# A nanobody on the loop, strand and helix of an A/B barrel protein

The surface this nanobody covers consists of a proline-containing loop, the strand that follows it, a nearby histidine and one face of a helix. It belongs to a stress-response A/B barrel domain-containing protein from Pleosporomycetidae, shown here as what may be a single domain. All structures and outcomes are computed predictions, judged at the interface, and none is measured.

Target: MASPVVRLTLFKIPDPQDIDYLVAKFSTIQTDAVKVPAKPYIFAASTSKLHEEPRNQGYTVVARIIFHSMADMEYYDKECPAHAAIKEAGKGKATEPPLIVSMDANPAEAKRMMAMLKETYGDDGEGGKV

Starting nanobody: QVQLQESGGGLVQAGGSLRLSCAASGRTFIINYMGWFRQAPGKEREFVAAIIRRSGITNYADSVKGRFTISRDNAKNTVYLQMNSLKPEDTAVYYCAAARYLGGGYLKEYWGQGTQVTVSS

The predicted pose of the binder on its target:
Amino acid sequence: MASPVVRLTLFKIPDPQDIDYLVAKFSTIQTDAVKVPAKPYIFAASTSKLHEEPRNQGYTVVARIIFHSMADMEYYDKECPAHAAIKEAGKGKATEPPLIVSMDANPAEAKRMMAMLKETYGDDGEGGKV
Amino acid sequence: QVQLQESGGGLVQAGGSLRLSCAASGRTFIINYMGWFRQAPGKEREFVAAIIRRSGITNYADSVKGRFTISRDNAKNTVYLQMNSLKPEDTAVYYCAAARYLGGGYLKEYWGQGTQVTVSS
């Protein structure tokens, strides 16, 4: 069984209008991100403007995406056209490259993902895990 | 909840054309995409073409680009696969597929019975 992965991407975007624009561009990523032929593969996604905080080090936006596996995160990073469109839309808006970190989903997240898989497909494993 | 019925398969000489049809019935409003897959004897089922219900965007396998066209008739809940410039390697059972998105990167697939396409050299 592949291990679920959480990816955080943090952006240093100073202009409030650019912040709102990028948050809006990310808002549909869970449905827009597909593998051939049109199979969605992102478990969950949220993108938020960050609260003002002296220790933010200039970061203003965070995108949080949960993938079913490292392989899905790799596809997102290297091959996904929806992600490529977001990269293009954000071009020139951040003051430096984004901070990208990833980690295993915590036990509660992994349990929730397994519960949803079972509820959706039952125990027989029929159909499309991503 | 969704049933798929293919038609239009048959025997054709290389360089010829065929048009496959797939009619969807039942709760067709839940379908997010429809498409075609094929399986040659002793090989894995492979993707051929798909069309997304809402947007109408089409996708094709590299091996069929420029030769095959997927289209739909919304009033009939039917998709078509126009296959031109057929080659012997296109010989396979062609399956219609439909998919419902379930959230969380999950989907439910519905499959037709398949229709044989044979391309003679």
């Amino acid at each position: 069984m592949a291990s679920p992965v959480v990816r955080l991407t943090l952006f240093k975007i100073p202009d409030p209008q650019d912040i709102d624009y990028l948050v809006a561009k990310f808002s549909t990523i869970q449905t827009d991100a597909v593998k051939v032929p049109a199979k969605p593969y992102i478990f969950a996604a949220s993108t938020s403007k960050l609260h003002e905080e002296p220790r933010n080090q200039g970061y203003t936006v965070v995108a949080r995406i949960i993938f079913h596996s490292m392989a899905d995160m790799e596809y997102y990073d290297k091959e996904c056209p929806a992600h490529a469109a977001i990269k293009e839309a954000g071009k020139g808006k951040a003051t430096e490259p984004p901070l990208i970190v990833s980690m295993d989903a915590n036990p509660a997240e992994a349990k929730r993902m397994m519960a949803m898989l079972k509820e959706t497909y039952g125990d027989d494993g029929e159909g499309g895990k991503v | 909840q969704v049933q798929l019925q293919e038609s239009g398969g048959g025997l054709v000489q290389a360089g010829g054309s065929l048009r496959l049809s797939c009619a969807a019935s039942g709760r067709t409003f839940i379908i997010n995409y429809m498409g075609w897959f094929r399986q040659a004897p002793g090989k894995e089922r492979e993707f051929v073409a798909a069309i997304i219900r809402r947007s109408g965007i089409t996708n094709y396998a590299d091996s069929v680009k420029g030769r095959f066209t997927i289209s739909r008739d919304n009033a009939k809940n039917t998709v078509y696969l126009q296959m031109n410039s057929l080659k012997p390697e296109d010989t396979a059972v062609y399956y219609c597929a439909a998919a419902r998105y379930l959230g969380g990167g999950y989907l439910k697939e519905y499959w037709g019975q398949g229709t044989q396409v044979t391309v003679s050299s």

Numbering is sequential along each chain and follows no antibody scheme. Each mutant is compared with the baseline, the best design so far, and every change is in the binder.

## The CDR contacts with the target loop

The first mutant changes Y to H at position 33, I to T at 52 and G to L at 105. Y33 rests on the target's P37 and A38, I52 on its A38, and G105 forms a backbone hydrogen bond with its I42. Mutant versus baseline, the predicted advantage goes heavily to the baseline. No reliable pose emerges; leucine may crowd the backbone pairing, though the other changes could contribute.

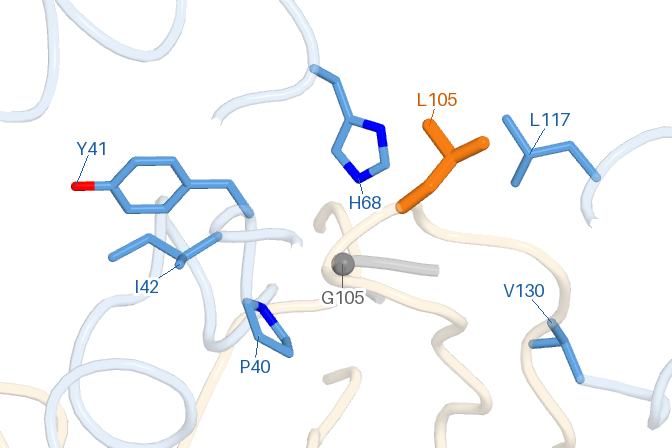
G to L at binder position 105 near target P40, Y41 and I42, with the old side chain gray, the new one orange and target residues blue. Dashes in these pictures mark polar contacts in a single prediction; the text follows the consensus of the predictions, so the two can differ.

Next come Y to K at position 33, G to D at 104 and Y to F at 106. Y33 covers the target loop, and the G104 backbone hydrogen-bonds to target H68. Y106 lies against the target's F43, H68, M116, L117 and Y121 and bonds to its M113 backbone. With these changes, the complex is predicted to form far less readily. Its geometry is uncertain, but the two new charges may be costly to bury.

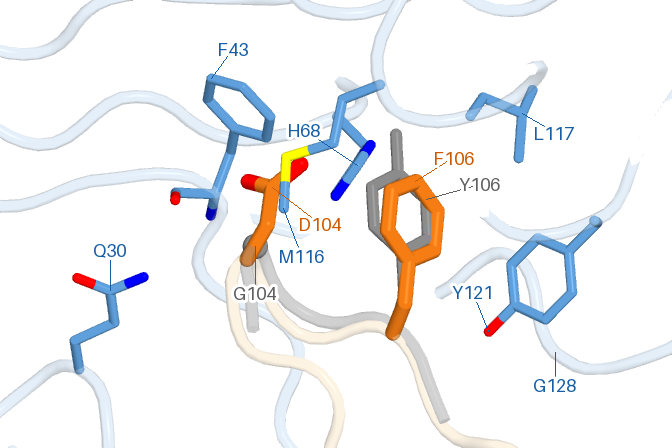
Y to F at 106 and G to D at 104, overlaid on the baseline pose near target F43, H68 and Y121.

Another mutant has L to Y at position 102, G to E at 105 and L to V at 107. L102 touches the target's T120 and Y121, G105 pairs with its I42, and L107 meets its K39 while bonding through the backbone to its Y121. In the models, the trio appears to compromise binding severely. No placement is dependable, and a side chain at 105 is again a suspect.

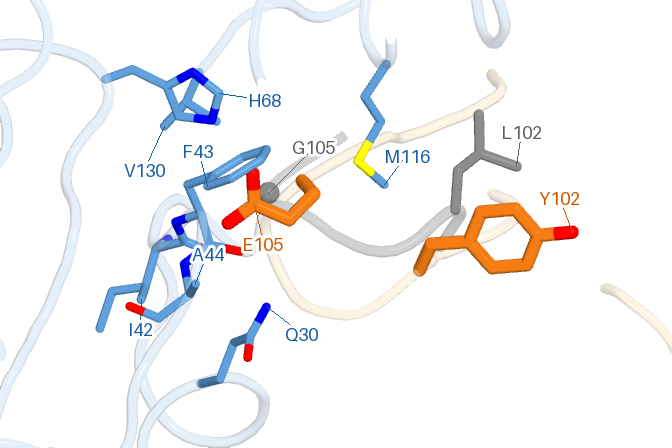
G to E at 105 and L to Y at 102, overlaid on the baseline pose near target I42, F43 and M116.

## The CDR3 side chains between loop and helix

Three tyrosines change together: Y to D at position 33, Y to F at 101 and Y to R at 106. Y33 and Y106 contact the target's loop and helix respectively, while Y101 touches its P40 and hydrogen-bonds to its A38 backbone. Here predicted binding suffers greatly. The complex is unresolved, plausibly because charged groups replace rings on largely nonpolar surfaces.

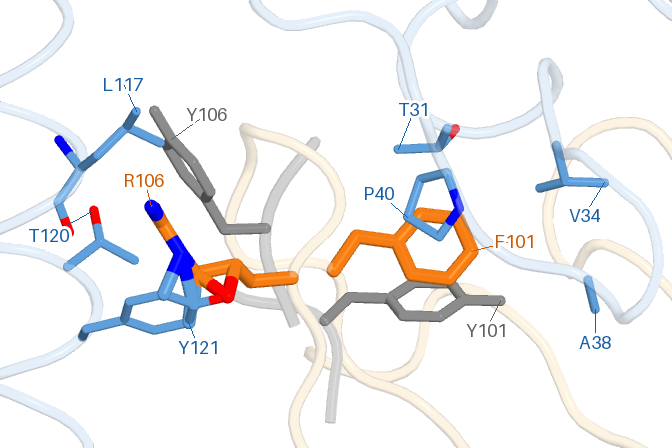
Y to R at 106 and Y to F at 101, with target P40, L117 and Y121.

The next set is Y to P at position 33, G to D at 103 and L to S at 107. Y33 sits on target P37 and A38, G103 grazes target M116, and L107 contacts target K39 and Y121. Judged against the baseline, it confers greatly diminished predicted binding. With no firm pose, one can only infer that proline may distort the strand carrying position 33.

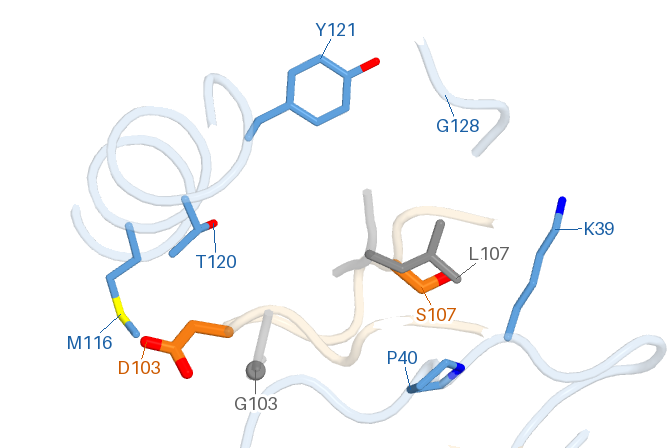
L to S at 107 and G to D at 103, with target K39, M116 and Y121.

I to F at position 52 comes with Y to G at 106 and L to Y at 107. I52 touches target A38, Y106 the nonpolar patch between target F43 and the helix, and L107 target K39. The combination sharply compromises predicted affinity. The binder finds no settled position, perhaps because glycine leaves that patch uncovered.

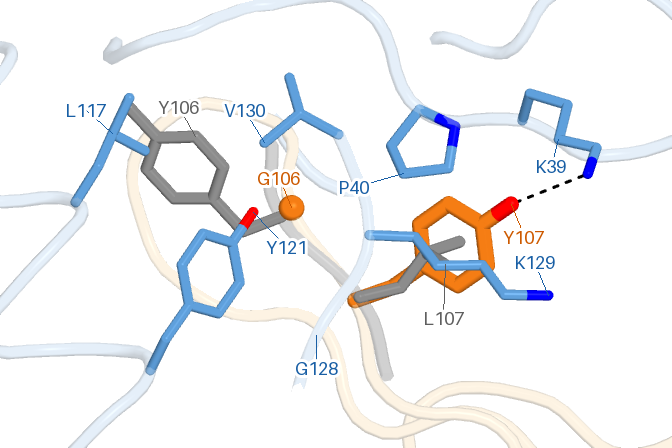
L to Y at 107 and Y to G at 106, with target K39, L117 and Y121.

The following mutant carries Y to V at position 101, Y to E at 106 and K to S at 108. Y101 contacts target A38 and P40, Y106 occupies the patch, and K108 brushes target Y121 and E126. Against this mutant, the baseline has a large computed advantage. No convincing complex results, and a carboxylate probably suits the methionine, leucine and rings around 106 poorly.

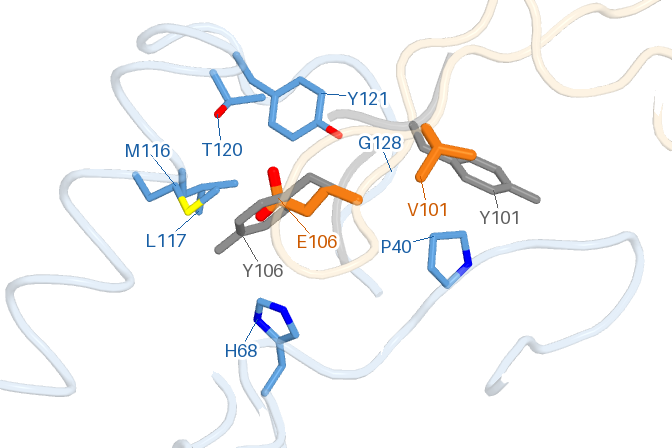
Y to E at 106 and Y to V at 101, overlaid on the baseline pose near target P40, M116 and L117.

Consider Y to W at position 101, L to G at 102 and Y to H at 106. The old residues meet the target's P40, its T120 and Y121, and its nonpolar patch, respectively. If the binder takes these changes, the complex is expected to form much less readily. The pose is indeterminate; glycine and histidine may offer the helix too little hydrophobic surface.

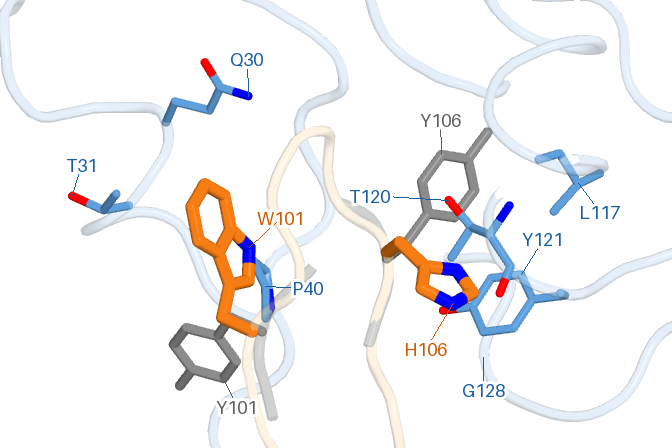
Y to H at 106 and Y to W at 101, overlaid on the baseline pose near target P40, T120 and Y121.

Y to F at both 101 and 106 accompanies L to E at position 107. The tyrosines bond to the backbones of target A38 and M113, and L107 leans on target K39. By prediction, this set appears to weaken binding drastically. No trustworthy pose shows whether glutamate reaches the lysine, and its effect cannot be separated from that of the missing hydroxyls.

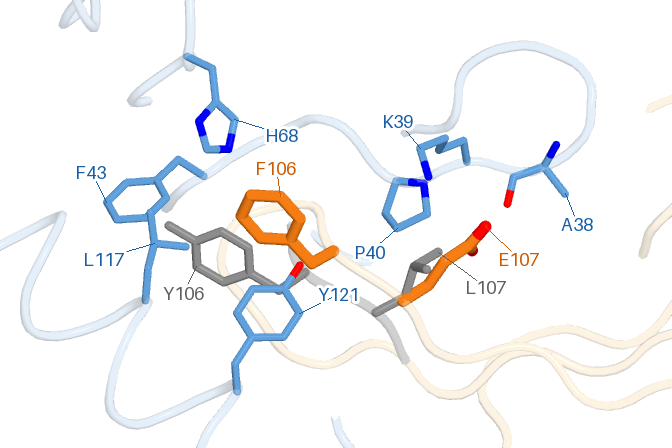
Y to F at 106 and L to E at 107, with target K39, F43 and Y121.

## The contacts around the target's P37 to P40

Another combination is N to Y at position 59, Y to N at 101 and L to R at 102. N59 hydrogen-bonds to the backbone of target P37, Y101 contacts target A38 and P40, and L102 lies on the helix. For these changes, modelled binding suffers badly. No pose is credible, and tyrosine may be too long to reproduce the asparagine's bond.

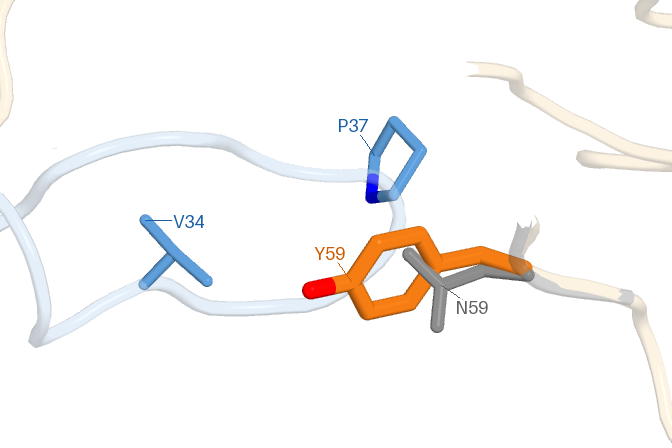
N to Y at 59, overlaid on the baseline pose near target V34 and P37.

Next are A to Y at position 99, Y to F at 106 and L to G at 107. A99 has no lasting target contact, Y106 fills the patch, and L107 touches target K39 and Y121. Judged against the baseline, the mutant confers improved predicted binding, and all three changes are carried forward.

Binder Y99 and Y33 now rest against target K39, and G107 keeps the backbone bond to target Y121. F106 gives up the hydrogen bond but contacts the target's F43, H68, M113, M116, L117, T120 and Y121, while binder L102 loses touch with that Y121. Glycine may make room for tyrosine to lie along the lysine's hydrocarbon stem. Y to F at 106 also occurs in two much poorer mutants, so its companions evidently matter.

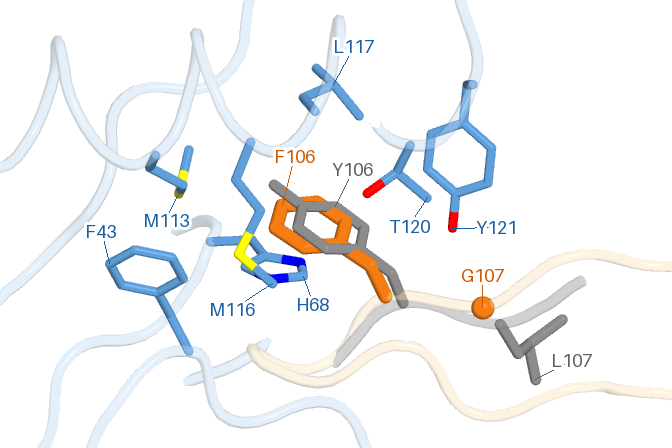
Y to F at 106 and L to G at 107, with target F43, M113, M116, L117 and Y121.

On this baseline come Y to A at position 33, A to M at 50 and G to Y at 104. Y33 spans target P37, A38 and K39, A50 touches target P37, and G104 bonds to target H68. The changes severely compromise predicted affinity. No pose can be trusted; a ring is lost from the target loop, and bulk is added where the fit is probably close.

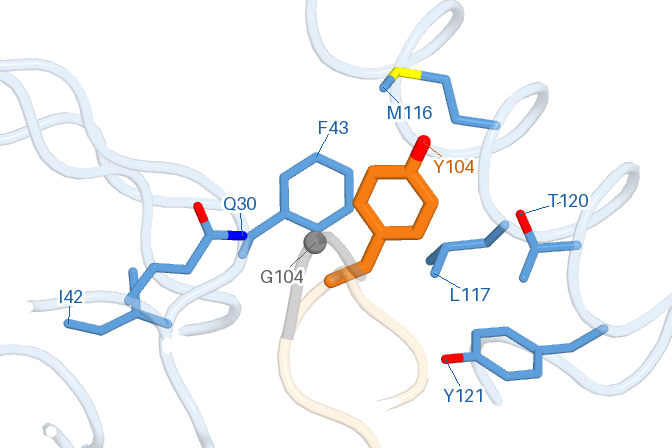
G to Y at 104, with target Q30, I42 and F43.

The next mutant has Y to P at position 101, L to V at 102 and K to I at 108. At this stage Y101 touches only target P40, L102 touches target T120, and K108 grazes target Y121. Mutant versus baseline, the predicted advantage goes to the mutant, which becomes the baseline.

P101 and V102 keep the same partners, I108 skims target T120, and binder N32 gains a hydrogen bond to the target's A38 backbone. Proline may stiffen CDR3 in a useful shape, but no change is tested alone.

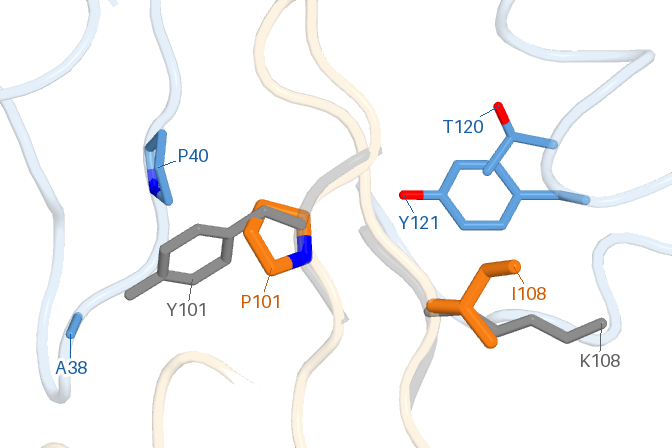
K to I at 108 and Y to P at 101, with target P40, T120 and Y121.

## The CDR3 tip and the interface rim

G to N at position 105 joins F to W at 106 and I to M at 108. G105 pairs with target I42, F106 fills the patch, and I108 lightly meets target T120. With these changes, the complex is predicted to form far less readily. Its arrangement is uncertain, and both asparagine and the larger ring may overcrowd the tip.

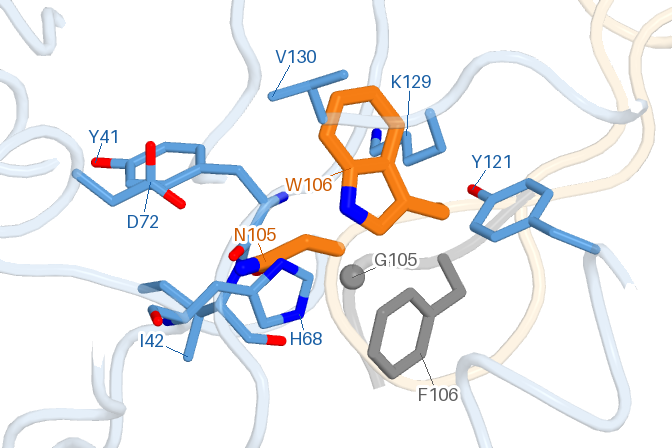
F to W at 106 and G to N at 105, overlaid on the baseline pose near target I42, H68 and Y121.

Then come N to R at position 32, G to N at 103 and G to R at 105. N32 bonds to target A38, G103 brushes target M116, and G105 bonds to target I42. In the calculation, the set appears to compromise binding heavily. Nothing docks reliably, as with every replacement of G105, suggesting that this turn needs glycine's small size or flexibility.

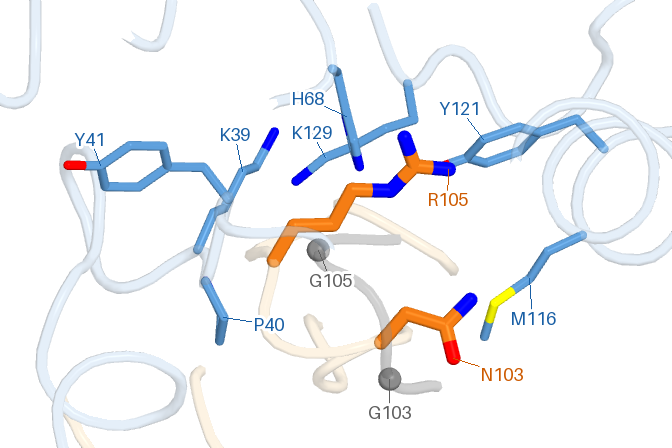
G to R at 105 and G to N at 103, overlaid on the baseline pose near target Y41, H68 and M116.

Another mutant combines F to D at position 29, N to S at 32 and T to A at 58. Of the old residues, only N32 steadily contacts the target, at the A38 backbone. On these changes, predicted binding improves, and they are carried forward. None of the new residues holds a steady contact, and binder P101 loses target P40, so the contacts do not explain the gain.

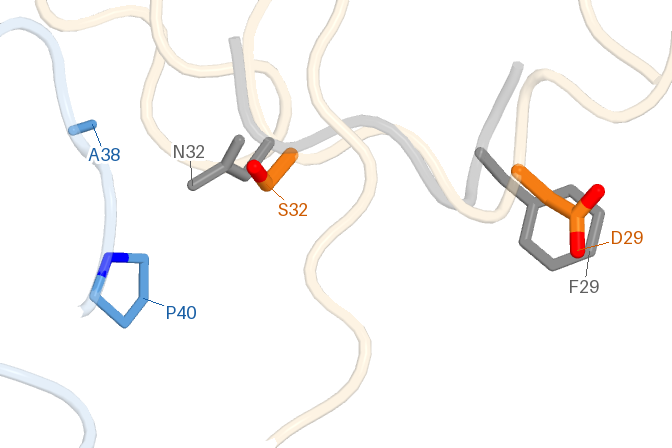
N to S at 32 and F to D at 29, with target A38 and P40.

G to F at position 104 comes with F to L at 106 and E to T at 109. G104 bonds to target H68, F106 covers the patch, and E109 now forms a salt bridge with target K39. Judged against the baseline, the set confers much weaker predicted binding. No secure pose remains; crowding at 104, the lost ring and the lost charge pair are all candidates.

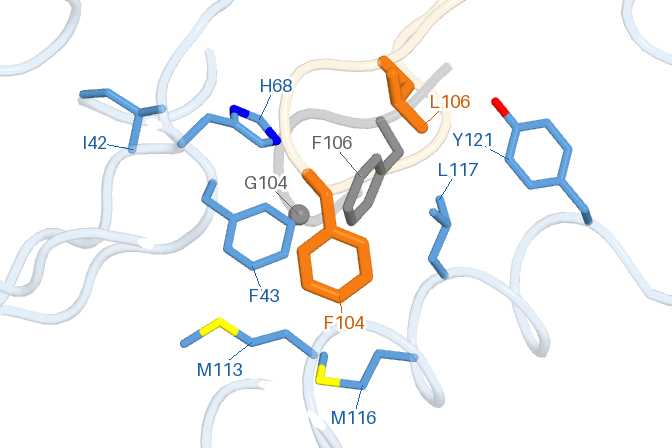
F to L at 106 and G to F at 104, with target F43, H68 and M116.

## What the surface asks of a binder

The best design carries D29, S32, A58, Y99, P101, V102, F106, G107 and I108. Its predicted binding is far better than the start's, although the modelled interface is only moderately certain.

Final nanobody: QVQLQESGGGLVQAGGSLRLSCAASGRTDIISYMGWFRQAPGKEREFVAAIIRRSGIANYADSVKGRFTISRDNAKNTVYLQMNSLKPEDTAVYYCAAYRPVGGGFGIEYWGQGTQVTVSS

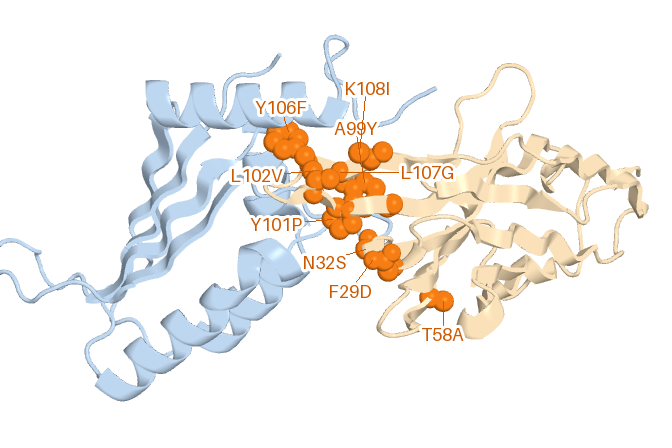
The final complex, with the target pale blue, the binder pale orange and side chains that differ from the start as orange spheres.

At the target loop, the predictions favor nonpolar cover for V36, P37 and A38, supplied by binder Y33, F37, F47, A50 and I52, with binder N59 bonding to the P37 backbone. Target K39 suits aromatic neighbors and a counter-charge, here binder Y33, Y99 and E109.

At the strand and helix, they favor phenylalanine at binder position 106, whose ring meets the target's F43, H68, M113, M116, L117 and Y121. Binder glycines 104, 105 and 107 surround it, making backbone bonds to target H68, I42 and Y121, while a modest hydrophobic side chain at 102 covers target T120.

Because changes always come in threes, the cautions are inferences. The predictions disfavor replacing binder Y33, adding side chains at 103 to 105, and putting a charged, smaller or bulkier residue in place of the six-membered ring at 106.